Fitting a Nanobody to an AlpA Family Transcriptional Regulator

A surface that mixes hydrocarbon with charge poses a chemical problem: covering nonpolar side chains is favorable, but stripping water from their charged neighbors is costly unless new partners are supplied. The site considered here, on an AlpA family transcriptional regulator from Pseudomonadota, presents such a mixture across helices and loops. The binder is a nanobody. All structures and effects on binding are computed estimates, untested by experiment.

Target sequence: MTHINTLPETGFVRERDLIGNAKDAIRGIIPFSHATLWRKVKAEQFPAPVKLSTNVTAWRVEDIRTWISNQV

Starting nanobody: EVQLLESGGGEVQPGGSLRLSCAASGFTVGDYPMSWYRQAPGKQREWVSVIMLVDFTLYAESVKGRFTISRDNAKNTLYLQMSSLRAEDTAVYYCAKLVFLGDTGAEYYWGQGTLVTVKP

Computed backbone of the complex, before any changes:
Amino acid sequence: MTHINTLPETGFVRERDLIGNAKDAIRGIIPFSHATLWRKVKAEQFPAPVKLSTNVTAWRVEDIRTWISNQV
Amino acid sequence: EVQLLESGGGEVQPGGSLRLSCAASGFTVGDYPMSWYRQAPGKQREWVSVIMLVDFTLYAESVKGRFTISRDNAKNTLYLQMSSLRAEDTAVYYCAKLVFLGDTGAEYYWGQGTLVTVKP
């Protein structure tokens, strides 16, 4: 069965899901390097992450969707 | 050289279905965001859908639940499965390769378009 959307409308993604992780052979959603991602977050050109706990930083999926829609 | 060749357009009755294809050359479809846009006569080109690097997809509100964007990396081809078609979906549909520039938006590489006509 082919899914129209493989990610939920809400939820959170970690950096490795967002930009990938070569060590674990994970491809990202956004074509940014780690350096590019954080430079753009600092410059407020990409959504800031949230802390889900002391050691867990993630991005709201809805913020990522909104950012992408502004690029298209 | 980047080339995008759309196909699959045609005439269809309301409620019908079509699958559009966009054959790409000069780059790997899986390495770039790919998008569909459409332009009705006398209207501005409007965004329809985008697929990101790992099948992360977004849709314009007007087509959510009816259209599905997908790709086949082995065939280097982008698809748009359209269902429950309506008269307002009549347009020339364009495939696009996007290169995000960051703070200045995106650079677009366009195909030539394929006409979809939904008869009233």
């Amino acid at each position: 069965m082919t899914h129209i959307n493989t990610l939920p409308e809400t939820g959170f993604v970690r950096e490795r899901d967002l930009i990938g992780n070569a060590k674990d052979a994970i491809r990202g959603i956004i074509p940014f390097s780690h350096a590019t991602l954080w430079r753009k977050v600092k410059a407020e050109q990409f959504p800031a992450p949230v802390k889900l706990s002391t050691n867990v930083t993630a991005w709201r999926v809805e913020d990522i969707r909104t950012w992408i829609s502004n690029q298209v | 050289e980047v080339q995008l060749l759309e196909s699959g357009g045609g005439e269809v009755q309301p409620g019908g279905s079509l699958r559009l294809s966009c054959a790409a050359s000069g780059f790997t479809v899986g390495d770039y965001p790919m998008s569909w846009y459409r332009q009705a006569p006398g209207k501005q080109r409007e965004w329809v859908s985008v697929i990101m690097l790992v099948d992360f997809t977004l849709y314009a509100e007007s087509v959510k639940g009816r259209f599905t964007i997908s790709r086949d990396n082995a065939k280097n081809t982008l698809y748009l499965q359209m269902s429950s078609l309506r008269a307002e979906d009549t347009a020339v549909y364009y495939c696009a390769k996007l290169v995000f520039l960051g703070d200045t938006g995106a650079e677009y590489y366009w195909g030539q378009g394929t006409l979809v006509t939904v008869k009233p």

Residues are numbered sequentially along each chain, not by an antibody convention, and belong to the binder unless identified as the target's. Each design is compared with its parent, the best design up to that point.

1. The predicted effect of L58V is to strengthen binding. The starting nanobody cannot be placed reliably on the target, whereas the mutant settles with V58, in the CDR2 binding loop, against target helix residues R65 and I68. Valine is shorter than leucine and branches closer to the backbone, which may suit the space there, although no dependable starting structure is available for comparison. This design becomes the parent.

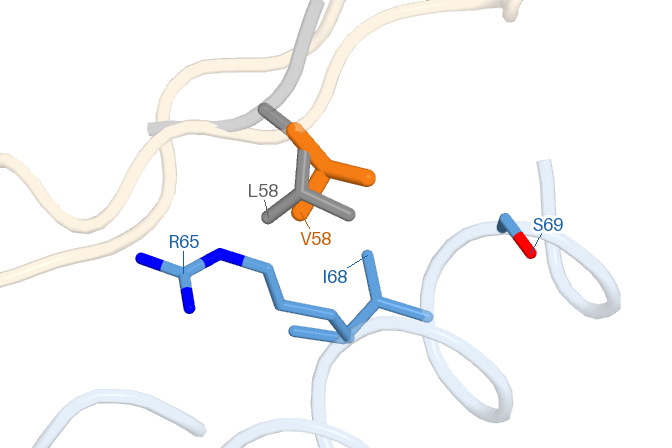
L58V beside target R65, I68 and S69, with the old side chain in gray, the new one in orange and target residues in blue. Throughout, dashed lines are the polar contacts of just the one model drawn; a bond that most other predictions lack is treated as absent in the text.

2. Within the binder, the Y108Q mutation leaves predicted affinity about the same. Y108, in CDR3, only grazes target Q71 and V72, and glutamine grazes V72 alone. Elsewhere, Y37 gains packing against target V72 and L53 against target P31, without a net benefit. The ring at 108 appears dispensable, and the parent is retained.

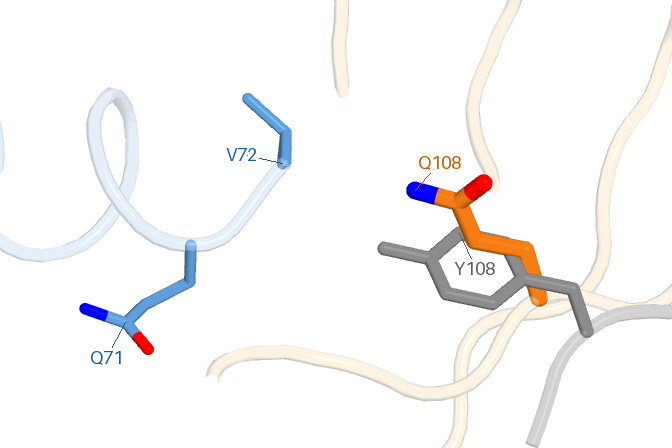
Y108Q with target Q71 and V72.

3. The design carrying A106V is predicted to bind far more strongly than the parent. A106, in CDR3, has no persistent contact with the target. Valine brushes target Q71, and L98 now packs against target V72. So light a touch hardly explains so large a gain; the branched side chain may also steady the loop. A106V is carried forward with L58V.

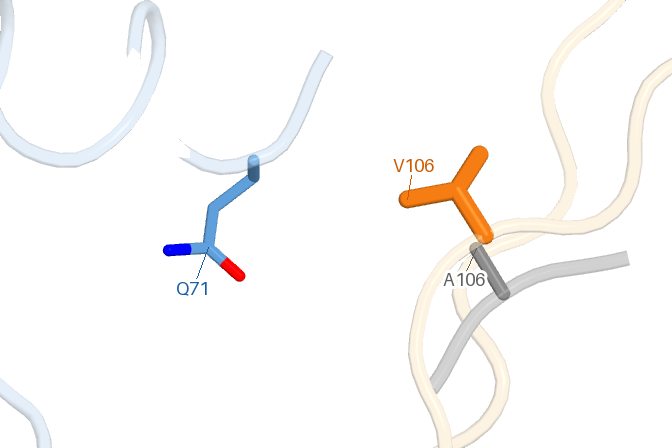
A106V with target Q71.

4. What V106G does to modeled binding is weaken it greatly. Glycine gives up the light contact with target Q71, while L98 loses its packing against target V72 and F100 against target W67. Since glycine allows the backbone more freedom, these losses support the idea that position 106 helps hold other CDR3 residues in place. Valine stays.

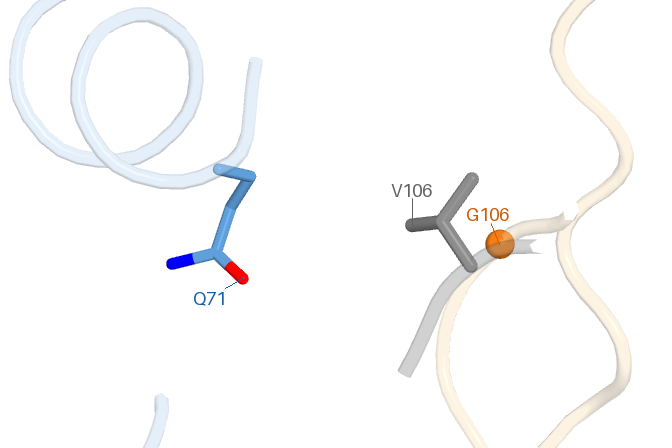
V106G with target Q71.

5. The V58L reversion sharply decreases the binder's predicted affinity. Leucine meets target R65 and I68 just as valine does, and F100 gains contact with target Q71. However, framework residue W47 separates from target S69, L98 separates from target V72, and D103 loses its salt bridge to target K40. Accommodating the longer side chain plausibly shifts the rest of the interface. The parent keeps V58.

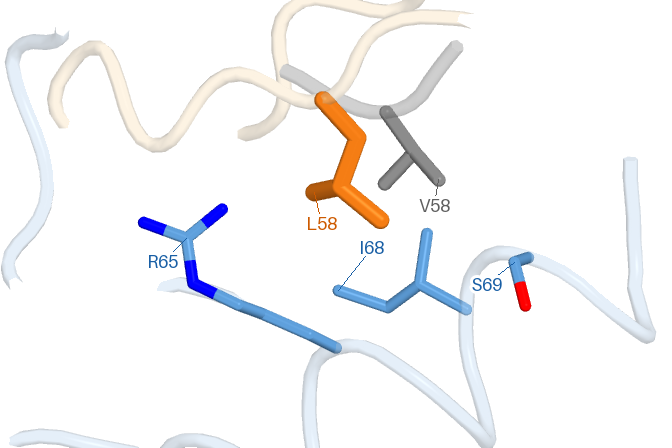
V58L with target R65, I68 and S69.

6. With F100L, the binder is expected to bind far more weakly than the parent. F100, in CDR3, lies against target P31 and W67, but leucine retains only the proline contact. Both side chains are hydrophobic, so the difference probably lies in the reach and flat face of the aromatic ring, which can span both partners. Phenylalanine is retained.

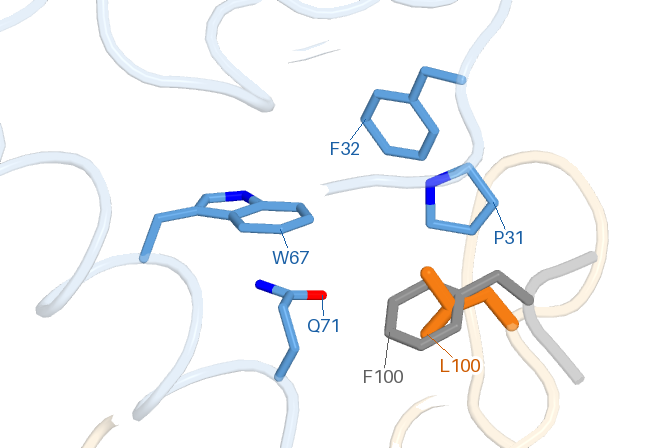
F100L with target P31, F32, W67 and Q71.

7. The computed effect of L53Y is to leave binding about as it is. L53, in CDR2, packs against target I29 and P31 and shares a backbone-to-backbone hydrogen bond with that isoleucine. Tyrosine preserves these and adds target R27 and I30. In exchange, target R27 loses its hydrogen bond from the G30 backbone and its salt bridge with D31, and M52 leaves target I29. Gains and losses seem to cancel, and the parent stands.

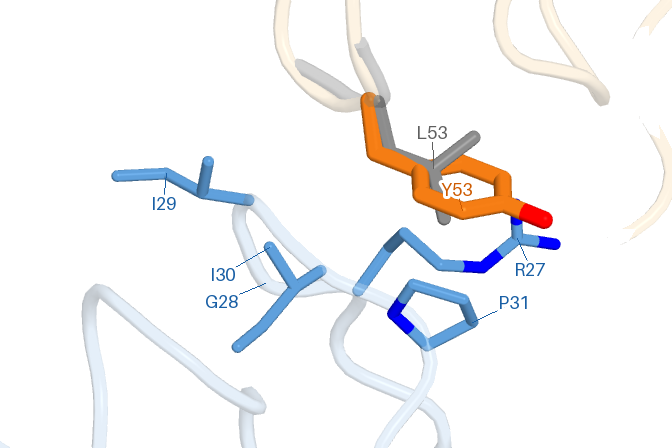
L53Y with the target loop from R27 to P31.

8. Within CDR2, the F56K mutation greatly decreases predicted affinity. F56 sits among target I29, V61, I64, R65 and I68, whereas the lysine mutant has no reliably modeled bound arrangement. A likely reason is that lysine removes the ring from a largely nonpolar patch and brings a positive charge near an arginine. The mutation is discarded.

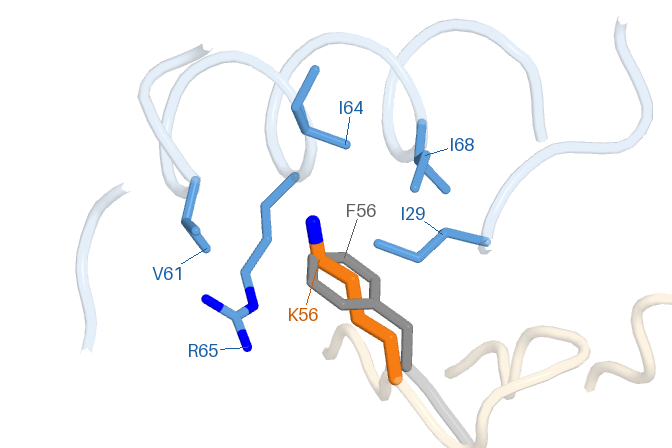
F56K laid onto the parent's pose, with target I29, V61, I64, R65 and I68.

9. The F56Y design is predicted to bind far more weakly than the parent. Tyrosine keeps target I29 and I68, reaches target L7 and hydrogen-bonds to target R65. It gives up packing against target V61, I64 and R65, and the T57 backbone loses its hydrogen bond to that arginine. Finding room for the hydroxyl apparently displaces the ring, costing more than the new bond returns. F56 remains.

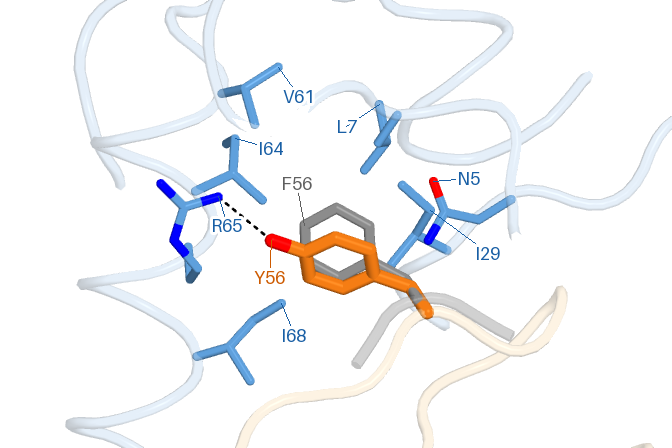
F56Y with target residues including L7, I29, V61, I64, R65 and I68.

10. What V58T does to predicted binding is weaken it. Threonine has nearly the shape of valine, with a hydroxyl replacing one methyl group. It still packs against target R65 and adds a hydrogen bond to it, but loses target I68; the salt bridge from D103 to target K40 also disappears. Shape alone therefore seems insufficient without nonpolar character, and valine is kept.

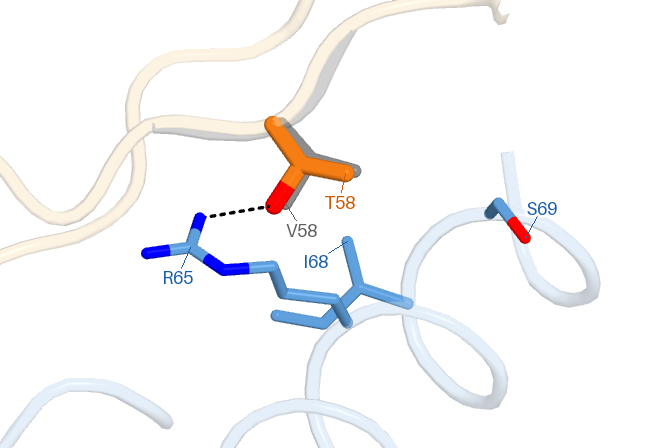
V58T with target R65, I68 and S69.

11. Within CDR3, the G102D mutation increases predicted affinity. Glycine only skims target K40, whereas D102 and its neighbor D103 both make backbone hydrogen bonds with it. P33 gains packing against target P31 and F100 against target Q71, although D103 loses its salt bridges to target R39 and K40. The new carboxylate forms no salt bridge, so the benefit may come from a reshaped loop. G102D joins the parent.

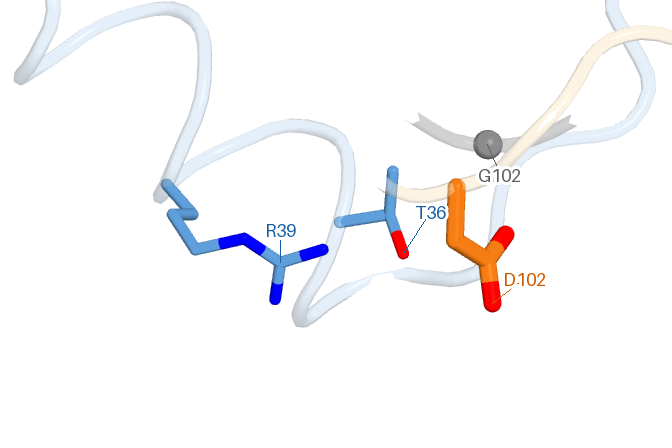
G102D with target T36 and R39.

12. With L53N, the modeled design binds more weakly than the parent. Asparagine makes only glancing contact with the target loop, losing leucine's packing against target I29 and P31 along with the backbone hydrogen bond. P33 also leaves target P31, and D103 loses its hydrogen bond to target K40. Given that tyrosine is tolerated, this position seems to need a substantial nonpolar surface. Leucine stays.

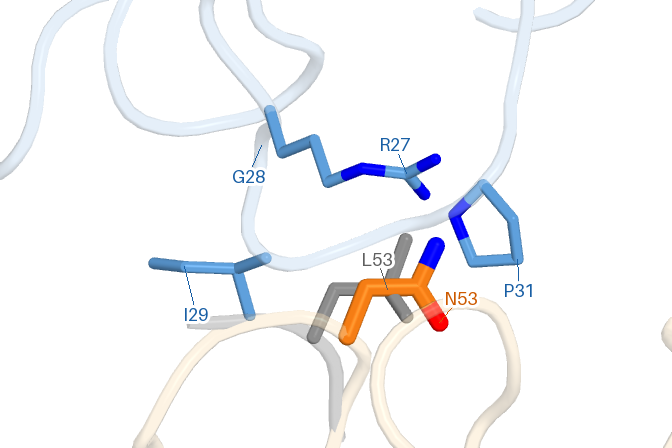
L53N with target R27, G28, I29 and P31.

13. The expected effect of P33N is to weaken binding greatly. P33, in CDR1, rests against target P31, while asparagine merely brushes target I29 and P31. L53 also loses its backbone hydrogen bond to target I29 and its packing against target P31. The rigid, nonpolar proline ring probably both supplies a contact and helps align the neighboring loop. Proline is retained.

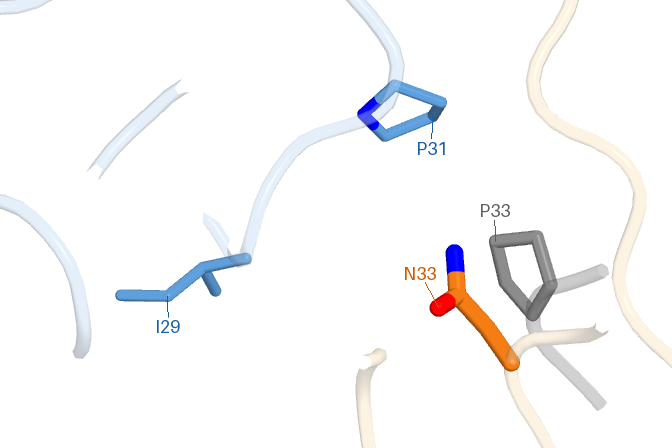
P33N with target I29 and P31.

14. In the parent that now contains D102, V58L decreases predicted affinity. Leucine keeps target R65 and I68 and adds target S69, and V50 gains target V72. Yet W47 again loses target S69, suggesting that leucine crowds out the tryptophan. Added contacts need not mean a better fit, and V58 remains.

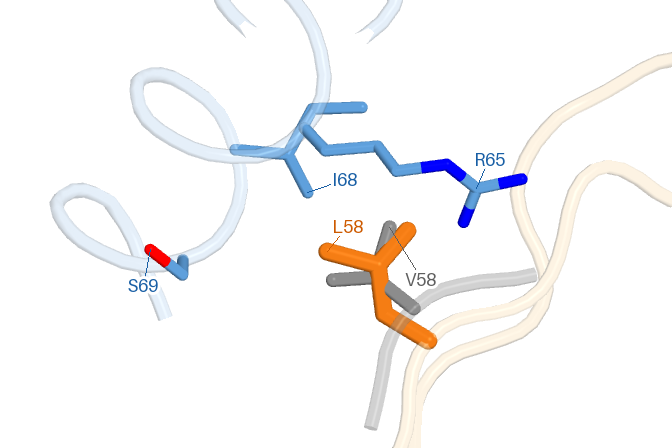
V58L in the D102 background, with target R65, I68 and S69.

15. The V58S design is computed to bind far more weakly than the parent. Where valine packs against target R65 and I68, serine only grazes the arginine. It is both smaller and more polar, and presumably leaves this part of the helix poorly covered. The parent is unchanged.

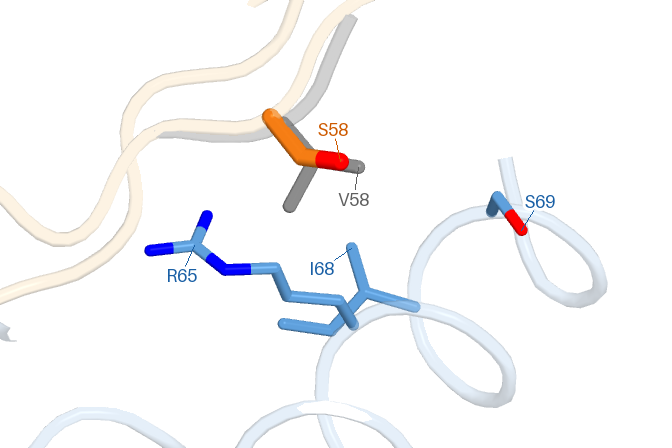
V58S with target R65, I68 and S69.

16. The predicted effect of V99I is to leave binding essentially as it is. Neither side chain at this CDR3 position makes lasting contact with the target, although the adjacent L98 and F100 both do. The extra carbon probably lies outside the interface, and it is not adopted.

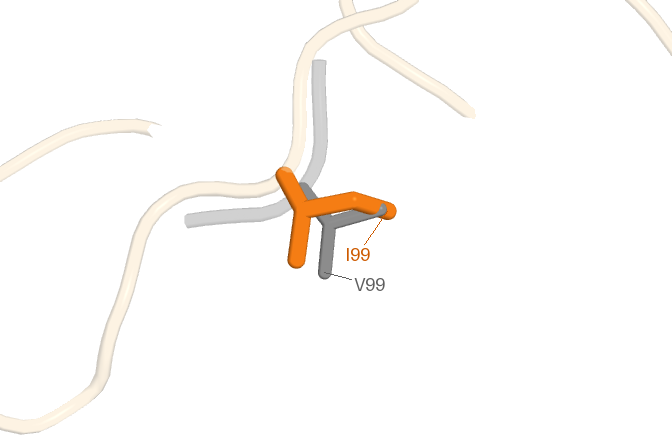
V99I, with no target residue near enough to be drawn.

The best design overall is L58V+G102D+A106V. It is predicted to bind far more strongly than the starting nanobody, and its interface is modeled with moderate confidence.

Final nanobody: EVQLLESGGGEVQPGGSLRLSCAASGFTVGDYPMSWYRQAPGKQREWVSVIMLVDFTVYAESVKGRFTISRDNAKNTLYLQMSSLRAEDTAVYYCAKLVFLDDTGVEYYWGQGTLVTVKP

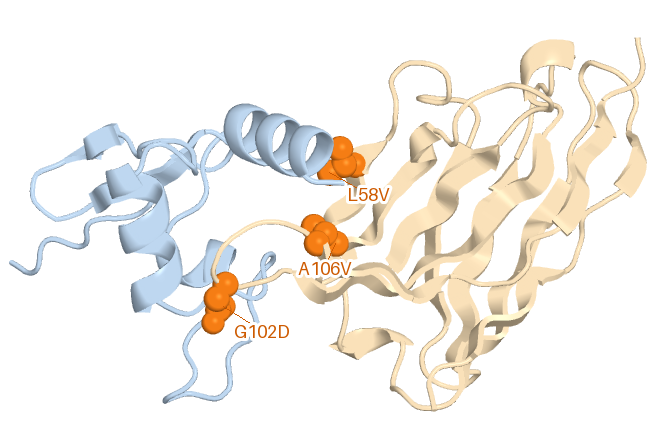
The final complex, with the target in pale blue, the binder in pale orange and the side chains of V58, D102 and V106 as orange spheres.

The predictions favor a closely fitted nonpolar center. Against the target helix bearing V61, R65 and I68, they prefer phenylalanine at binder position 56 and compact valine at 58, with the T57 backbone bonded to target R65 and W47 resting on target S69 and V72. Along the target loop from I29 to P31, they prefer proline at 33 and a sizable side chain, leucine or tyrosine, at 53. An aromatic ring at 100 bridges target P31 and W67.

Around this center, the models favor valine at 106, near target Q71, and aspartate at 102, near target K40, both perhaps acting through the shape of CDR3. G30 and D31 supply polar partners for target R27, while positions 99 and 108 tolerate the substitutions tried. The changes to avoid, according to these predictions, are a positive charge or hydroxyl at 56, a longer or polar side chain at 58, asparagine at 33 or 53, loss of the ring at 100, and a smaller residue at 106.